# Reading a nanobody's interface with 8-oxo-dGTP diphosphatase

The nanobody covers a largely nonpolar surface of 8-oxo-dGTP diphosphatase from Actinomycetota, made of strands, neighboring loops and a helical stretch. Nothing here is measured: structures and outcomes alike come from computer prediction.

Target sequence: MESVVAGVLLRAGREVLLARRSTTHAGFWEFPGGLVEPNELPEQAIIREFHEEFLVDVRVLRKVDFTYALSIERELHFFLLSAEHDPQVTHHSHDQIAWITEQSILPGDVLPADLAALPVIWQALVDVV

Starting binder: EVQLVESGGGLVQPGGSLRLSCAASDYTVSFDNMGWYRQAPGKGREFVAAILRDGSANYADSVKGRFTISRDNSKNTVYLQMNSLRAEDTAVYYCAAEDADSDYLFYWGQGTQVTVSS

Numbering is sequential along each chain, not by antibody convention. Substitutions are always in the binder, within or beside its binding loops, CDR1 to CDR3. Each variant is compared with the best design so far, initially the starting binder.

## N to F at position 33, F to H at position 106

Problem: What follows from an aromatic CDR1 residue and a more polar CDR3 ring?

Solution: A large predicted loss, with no reliable placement of the binder. N33 originally hydrogen-bonds to target Y68 and the A69 backbone, which phenylalanine's side chain cannot do. F106 lies against target H25, F28, L111 and P112, a mostly nonpolar patch that may suit histidine poorly.

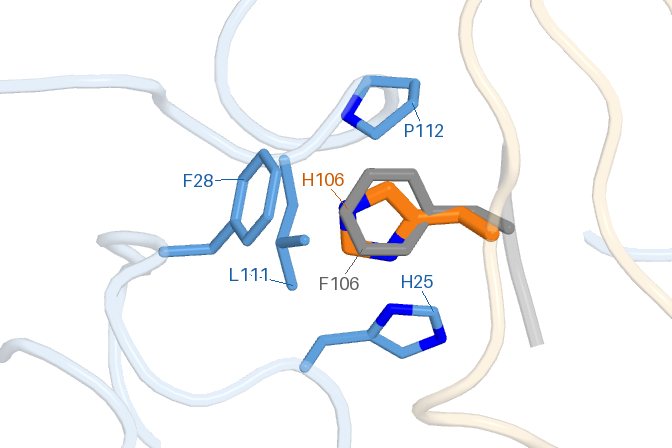
F to H at position 106, overlaid on the earlier pose near target H25, F28, L111 and P112 (old side chain gray, new orange, target blue). Dashes in these pictures mark polar contacts in a single prediction; the discussion ignores those that don't recur across predictions.

## V to T at position 29, F to L at position 106

Problem: Can CDR1 take a hydroxyl while CDR3 gives up a ring?

Solution: The variant is expected to be a much weaker binder, and its pose is uncertain. V29 has no consistent target contact, so suspicion falls on replacing F106's broad ring with leucine.

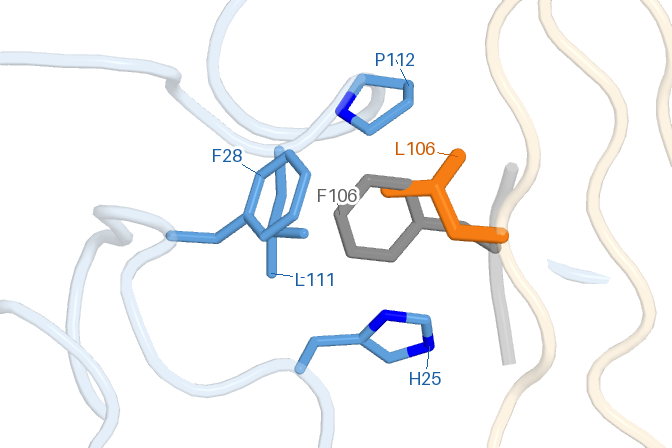
F to L at position 106, with target H25, F28, L111 and P112.

## L to F at position 105, F to L at position 106

Problem: What if two CDR3 neighbors trade side chains?

Solution: The swap scores far below the starting binder and yields no trustworthy pose. L105 only grazes target H25, so a ring there may be badly placed to replace F106.

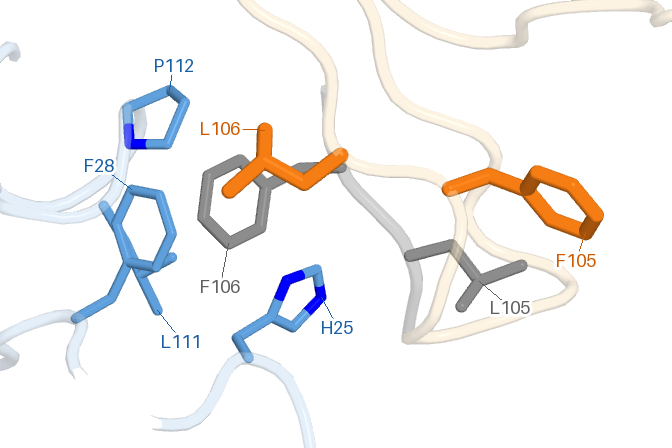
The swap at positions 105 and 106, with target H25, F28, L111 and P112.

## D to Y at positions 54 and 101

Problem: How do tyrosines fare in place of CDR2 and CDR3 aspartates?

Solution: They are predicted to destabilize the complex greatly, leaving its geometry unresolved. D54 rests against target I72, and D101 brushes target R74. Added bulk or lost negative charge could be responsible.

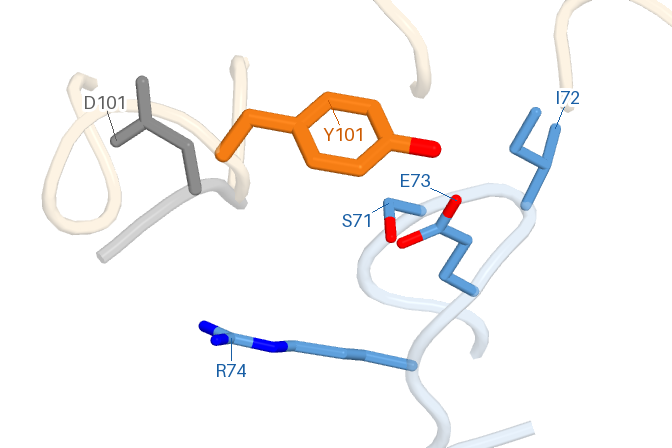
D to Y at position 101, with target S71, I72, E73 and R74.

## A to D at position 100, F to H at position 106

Problem: What does a more polar CDR3 do?

Solution: It is predicted to weaken binding sharply, with no dependable pose. A100 contacts target L70, an unpromising neighbor for a charge, and histidine again replaces the well-surrounded F106.

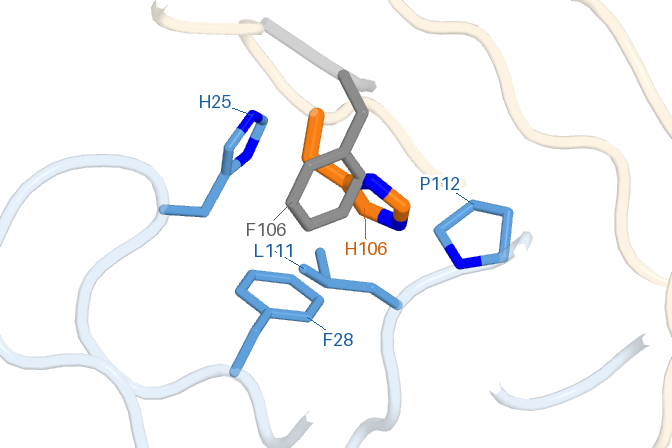
F to H at position 106, with target H25, F28, L111 and P112.

## D to V at position 54, L to Q at position 105

Problem: What happens when CDR2 loses polarity and CDR3 gains it?

Solution: The variant scores below the starting binder. V54 scarcely reaches target I72, and binder L52 loses that contact too. Q105, like leucine, skims target H25. Binder Y104 gains contact with H25, apparently too little to offset the looser hold on I72.

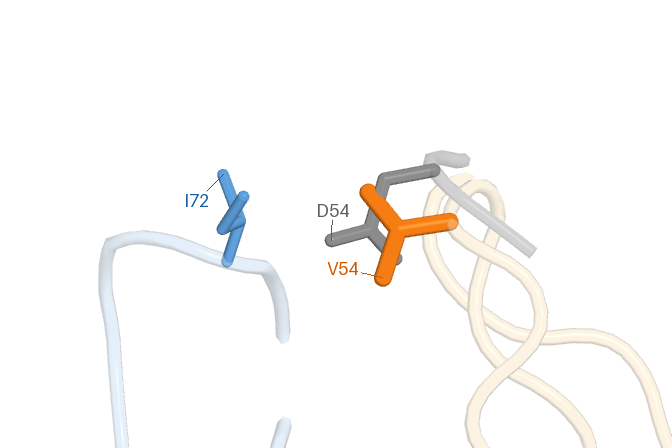
D to V at position 54, with target I72.

## E to I at position 98, F to L at position 106

Problem: Do two branched, nonpolar side chains suit CDR3?

Solution: A much weaker binder is expected, and no pose is convincing. Isoleucine cannot reproduce E98's hydrogen bond to target Y68, while F106's ring is also gone.

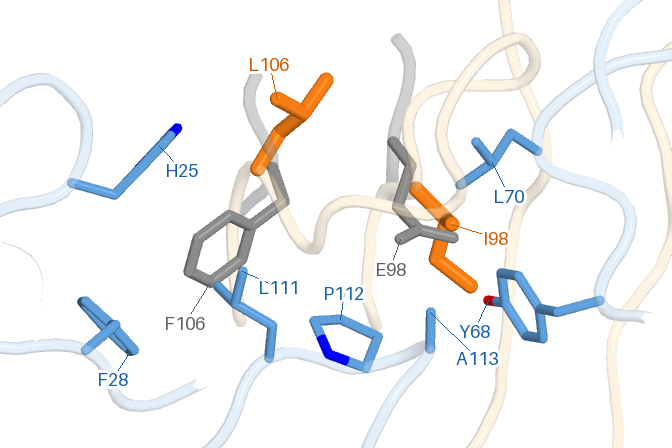
Isoleucine 98 and leucine 106, overlaid on the earlier pose near target H25, F28, Y68 and P112.

## E to L at position 98, Y to L at position 104

Problem: How does CDR3 respond to two leucines?

Solution: Predicted binding is essentially unchanged, and neither substitution is kept. L98 retains target P112 but loses Y68. L104 retains target L70, loses L111 and gains a backbone hydrogen bond to H25, while binder A100 loses its bond to target R74. E98's hydrogen bond thus seems dispensable here.

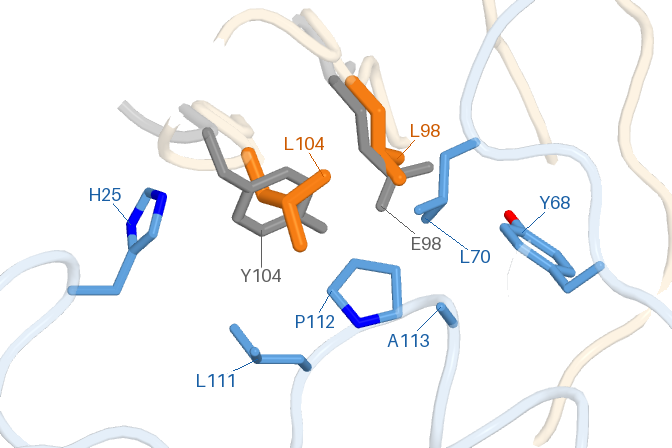
Leucines at positions 98 and 104, with target H25, Y68, L70, L111 and P112.

## D to N at position 32, L to I at position 105

Problem: What do conservative substitutions in CDR1 and CDR3 bring?

Solution: They bring a large predicted loss and an uncertain pose. D32 touches target S71 and L105 hardly meets target H25; these modest contacts do not explain the drop.

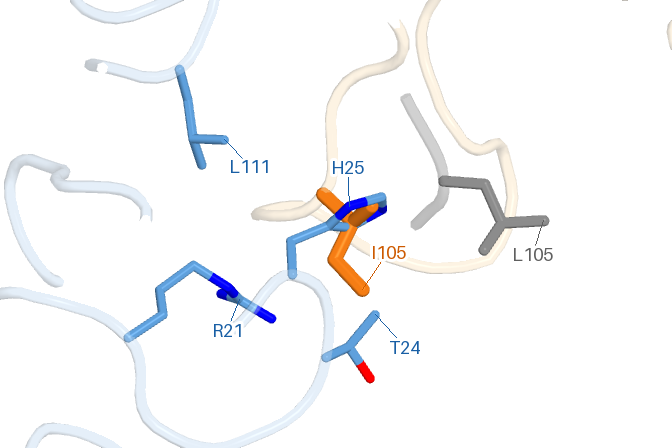
L to I at position 105, overlaid on the earlier pose near target R21, T24, H25 and L111.

## D to I at position 103, L to Y at position 105

Problem: Can CDR3 accommodate extra bulk at these positions?

Solution: The pair is predicted to destabilize the complex severely, and the binder cannot be placed reliably. Neither original residue makes much target contact, so altered loop shape is a possible cause.

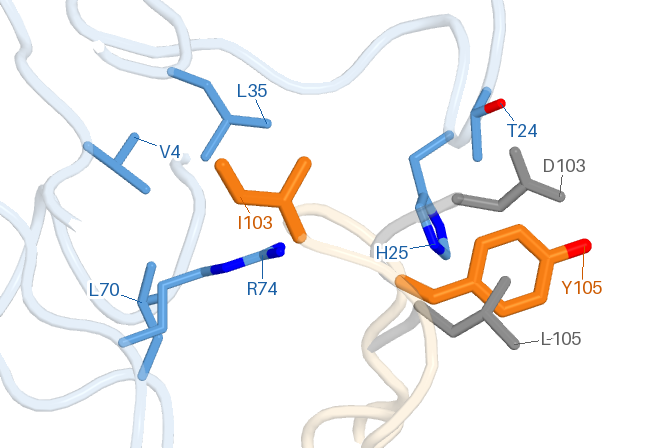
Isoleucine 103 and tyrosine 105, overlaid on the earlier pose near target T24, H25, L70 and R74.

## L to I at position 52, A to Y at position 100

Problem: What comes of rebranching a CDR2 residue and enlarging one in CDR3?

Solution: The pair is predicted to strengthen binding and becomes the best design so far. I52 retains target A69, S71 and I72. Y100 still meets target L70, perhaps covering it better, but loses the backbone bond to R74. Binder Y104 gains contact with target H25, while binder E98 lies less closely against target Y68. Neither substitution can be credited alone.

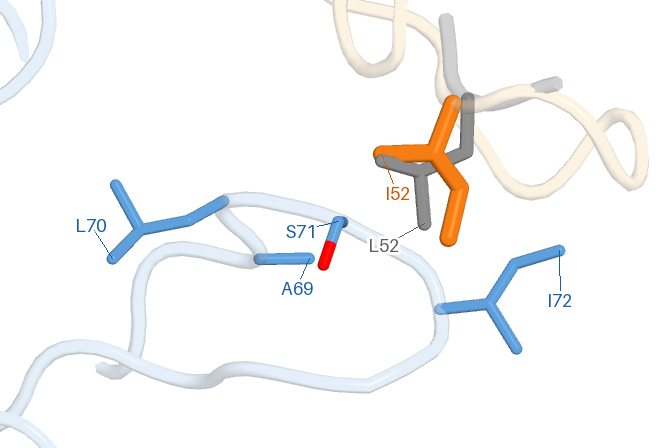
L to I at position 52, with target A69, L70, S71 and I72.

## N to W at position 33, Y to L at position 104

Problem: What if CDR1 gains an aromatic residue and CDR3 loses one?

Solution: This variant scores far below the best design so far, without a credible pose. Tryptophan may crowd target Y68 and A69, N33's hydrogen-bond partners. Leucine also replaces Y104, which contacts target H25 and L111.

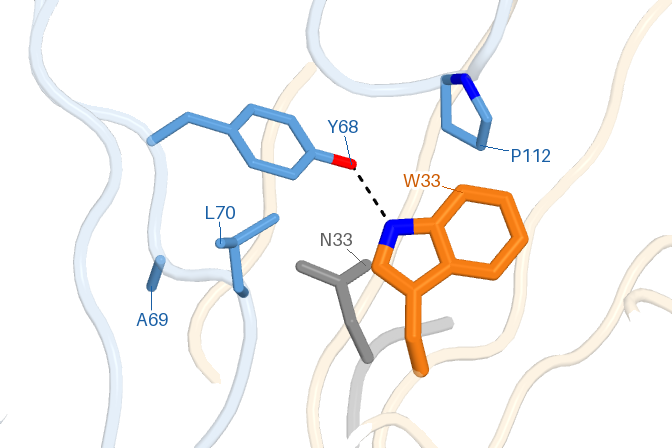
N to W at position 33, with target Y68, A69, L70 and P112.

## R to Y at position 53, F to Y at position 106

Problem: How are tyrosines received at these CDR2 and CDR3 sites?

Solution: They are predicted to weaken binding greatly, leaving the pose in doubt. R53 leans on target I72. Y106 preserves the ring, but its hydroxyl may fit poorly near target F28 and L111.

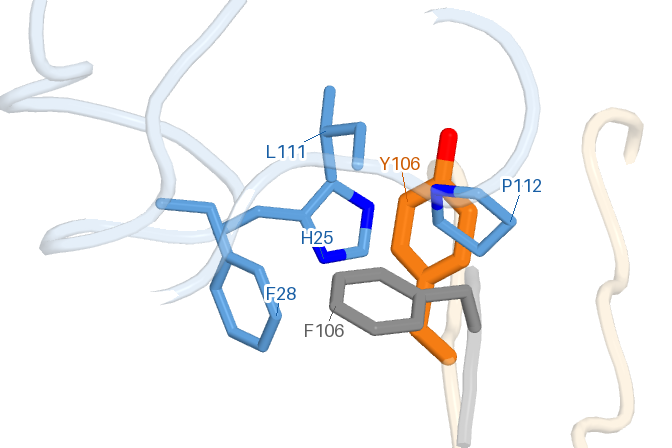
F to Y at position 106, with target H25, F28, L111 and P112.

## N to S at position 33, A to I at position 96

Problem: What results from shrinking a CDR1 residue and enlarging one at CDR3's base?

Solution: A stronger binder is expected, and both substitutions join the best design so far. S33 gives up asparagine's hydrogen bonds, but binder N58 now bonds to the target A69 backbone. I96 presses against target P112, which alanine only brushed, and binder Y104 reaches it too. These gains seem to outweigh binder R45 leaving target L115, binder W108 leaving P112, and binder F106 losing its backbone bond to target H25.

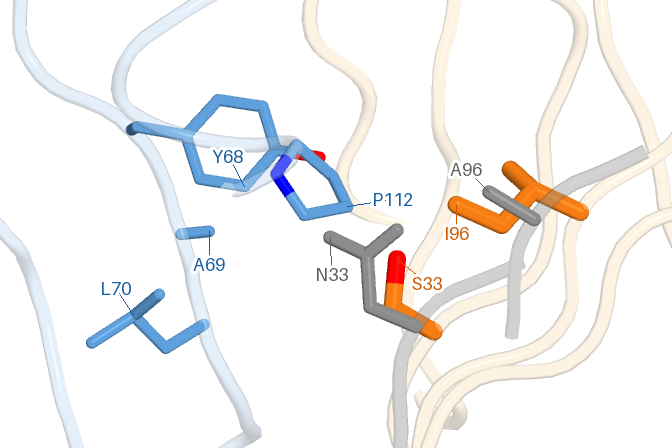
Serine 33 and isoleucine 96, with target Y68, A69, L70 and P112.

## D to N at position 32, Y to L at position 104

Problem: What follows from removing a CDR1 charge and a CDR3 ring?

Solution: The predicted loss is large. N32 lets go of target S71, and L104 keeps target H25 but loses L111 and P112. Binder A50 and N58 lose contacts with target Y68 and T67, respectively. Since L104 was tolerated alongside L98, its effect may depend on context.

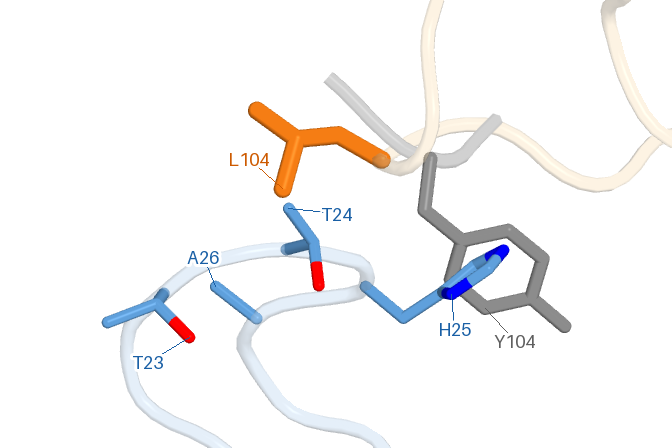
Y to L at position 104, with the old binder overlaid on the new pose, near target T23, T24, H25 and A26.

## D to R at position 54, N to D at position 58

Problem: How does CDR2 handle rearranged charges?

Solution: The variant is expected to be a far weaker binder. R54 still meets target I72, though binder R53 no longer does. D58 loses asparagine's bonds to the target T67 and A69 backbone, plausibly because aspartate cannot donate hydrogen bonds to carbonyls.

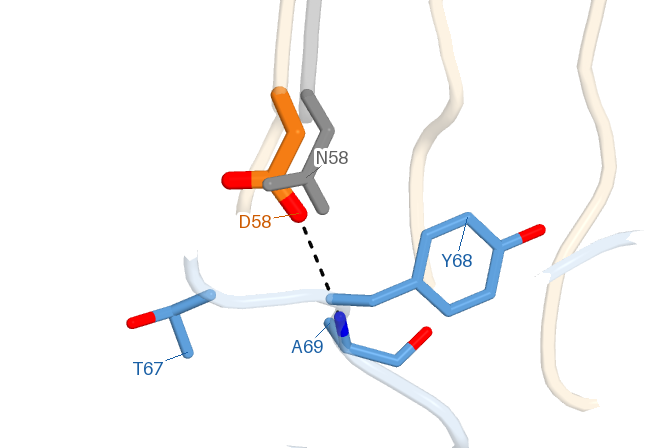
N to D at position 58, with target T67, Y68 and A69.

## Y to N at position 104, F to E at position 106

Problem: Can polar side chains replace two CDR3 rings?

Solution: They are predicted to destabilize the complex markedly. E106 hydrogen-bonds to target H25, but both positions lose target L111 and P112, and binder Y37 also leaves P112. A new salt bridge from binder R45 to target D109 apparently cannot repay the lost nonpolar contact.

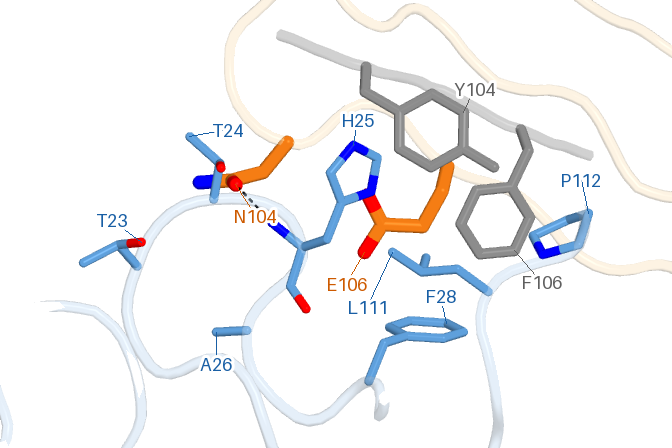
Asparagine 104 and glutamate 106, with target T24, H25, F28, L111 and P112.

## Y to R at position 100, L to P at position 105

Problem: What do a positive charge and a proline do in CDR3?

Solution: The variant scores far below the best design so far. R100 keeps target L70 and adds a backbone bond to H25, while P105 gains target H25, F28 and L111. However, binder Y104 loses H25 and binder N58 loses its bond to target A69. Proline may reshape the loop, trading away useful contacts.

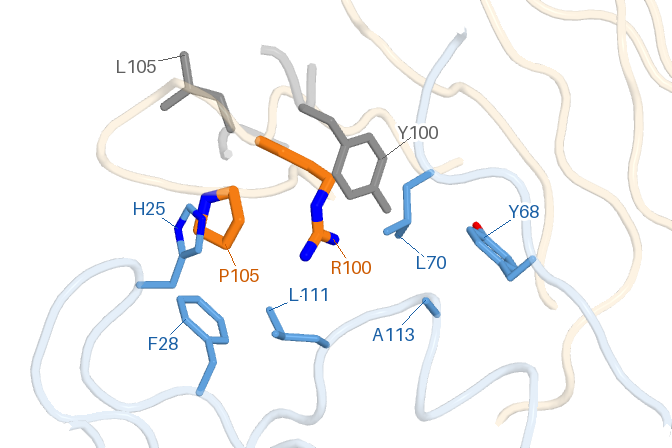
Arginine 100 and proline 105, with target H25, F28, L70 and L111.

## What the target wants

The best design overall carries S33, I52, I96 and Y100. It scores above the starting binder, and its interface is modelled with confidence.

Final binder: EVQLVESGGGLVQPGGSLRLSCAASDYTVSFDSMGWYRQAPGKGREFVAAIIRDGSANYADSVKGRFTISRDNSKNTVYLQMNSLRAEDTAVYYCIAEDYDSDYLFYWGQGTQVTVSS

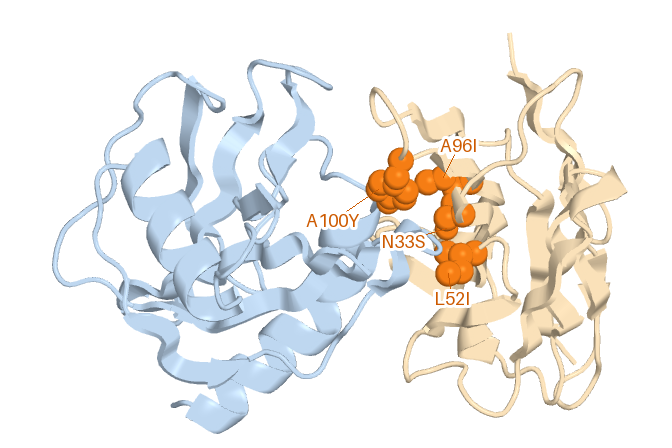
The final complex, target pale blue and binder pale orange, with changed side chains as orange spheres.

Substitutions always come in pairs, so individual preferences are inferences. The predictions favor nonpolar coverage of target F28, L111 and P112, shared among binder F106, Y104 and I96, with framework Y37 and F47 covering the helical stretch. Along the target's T67 to I72 segment, they favor a small residue at binder position 33, a hydrogen-bond donor at 58, a branched nonpolar side chain at 52 and tyrosine at 100.

They argue against bulky rings at binder position 33, negative charge at 58 and any tested replacement of F106. Every variant altering binder D32, D54 or L105 also scores lower, so even lightly contacting residues deserve caution.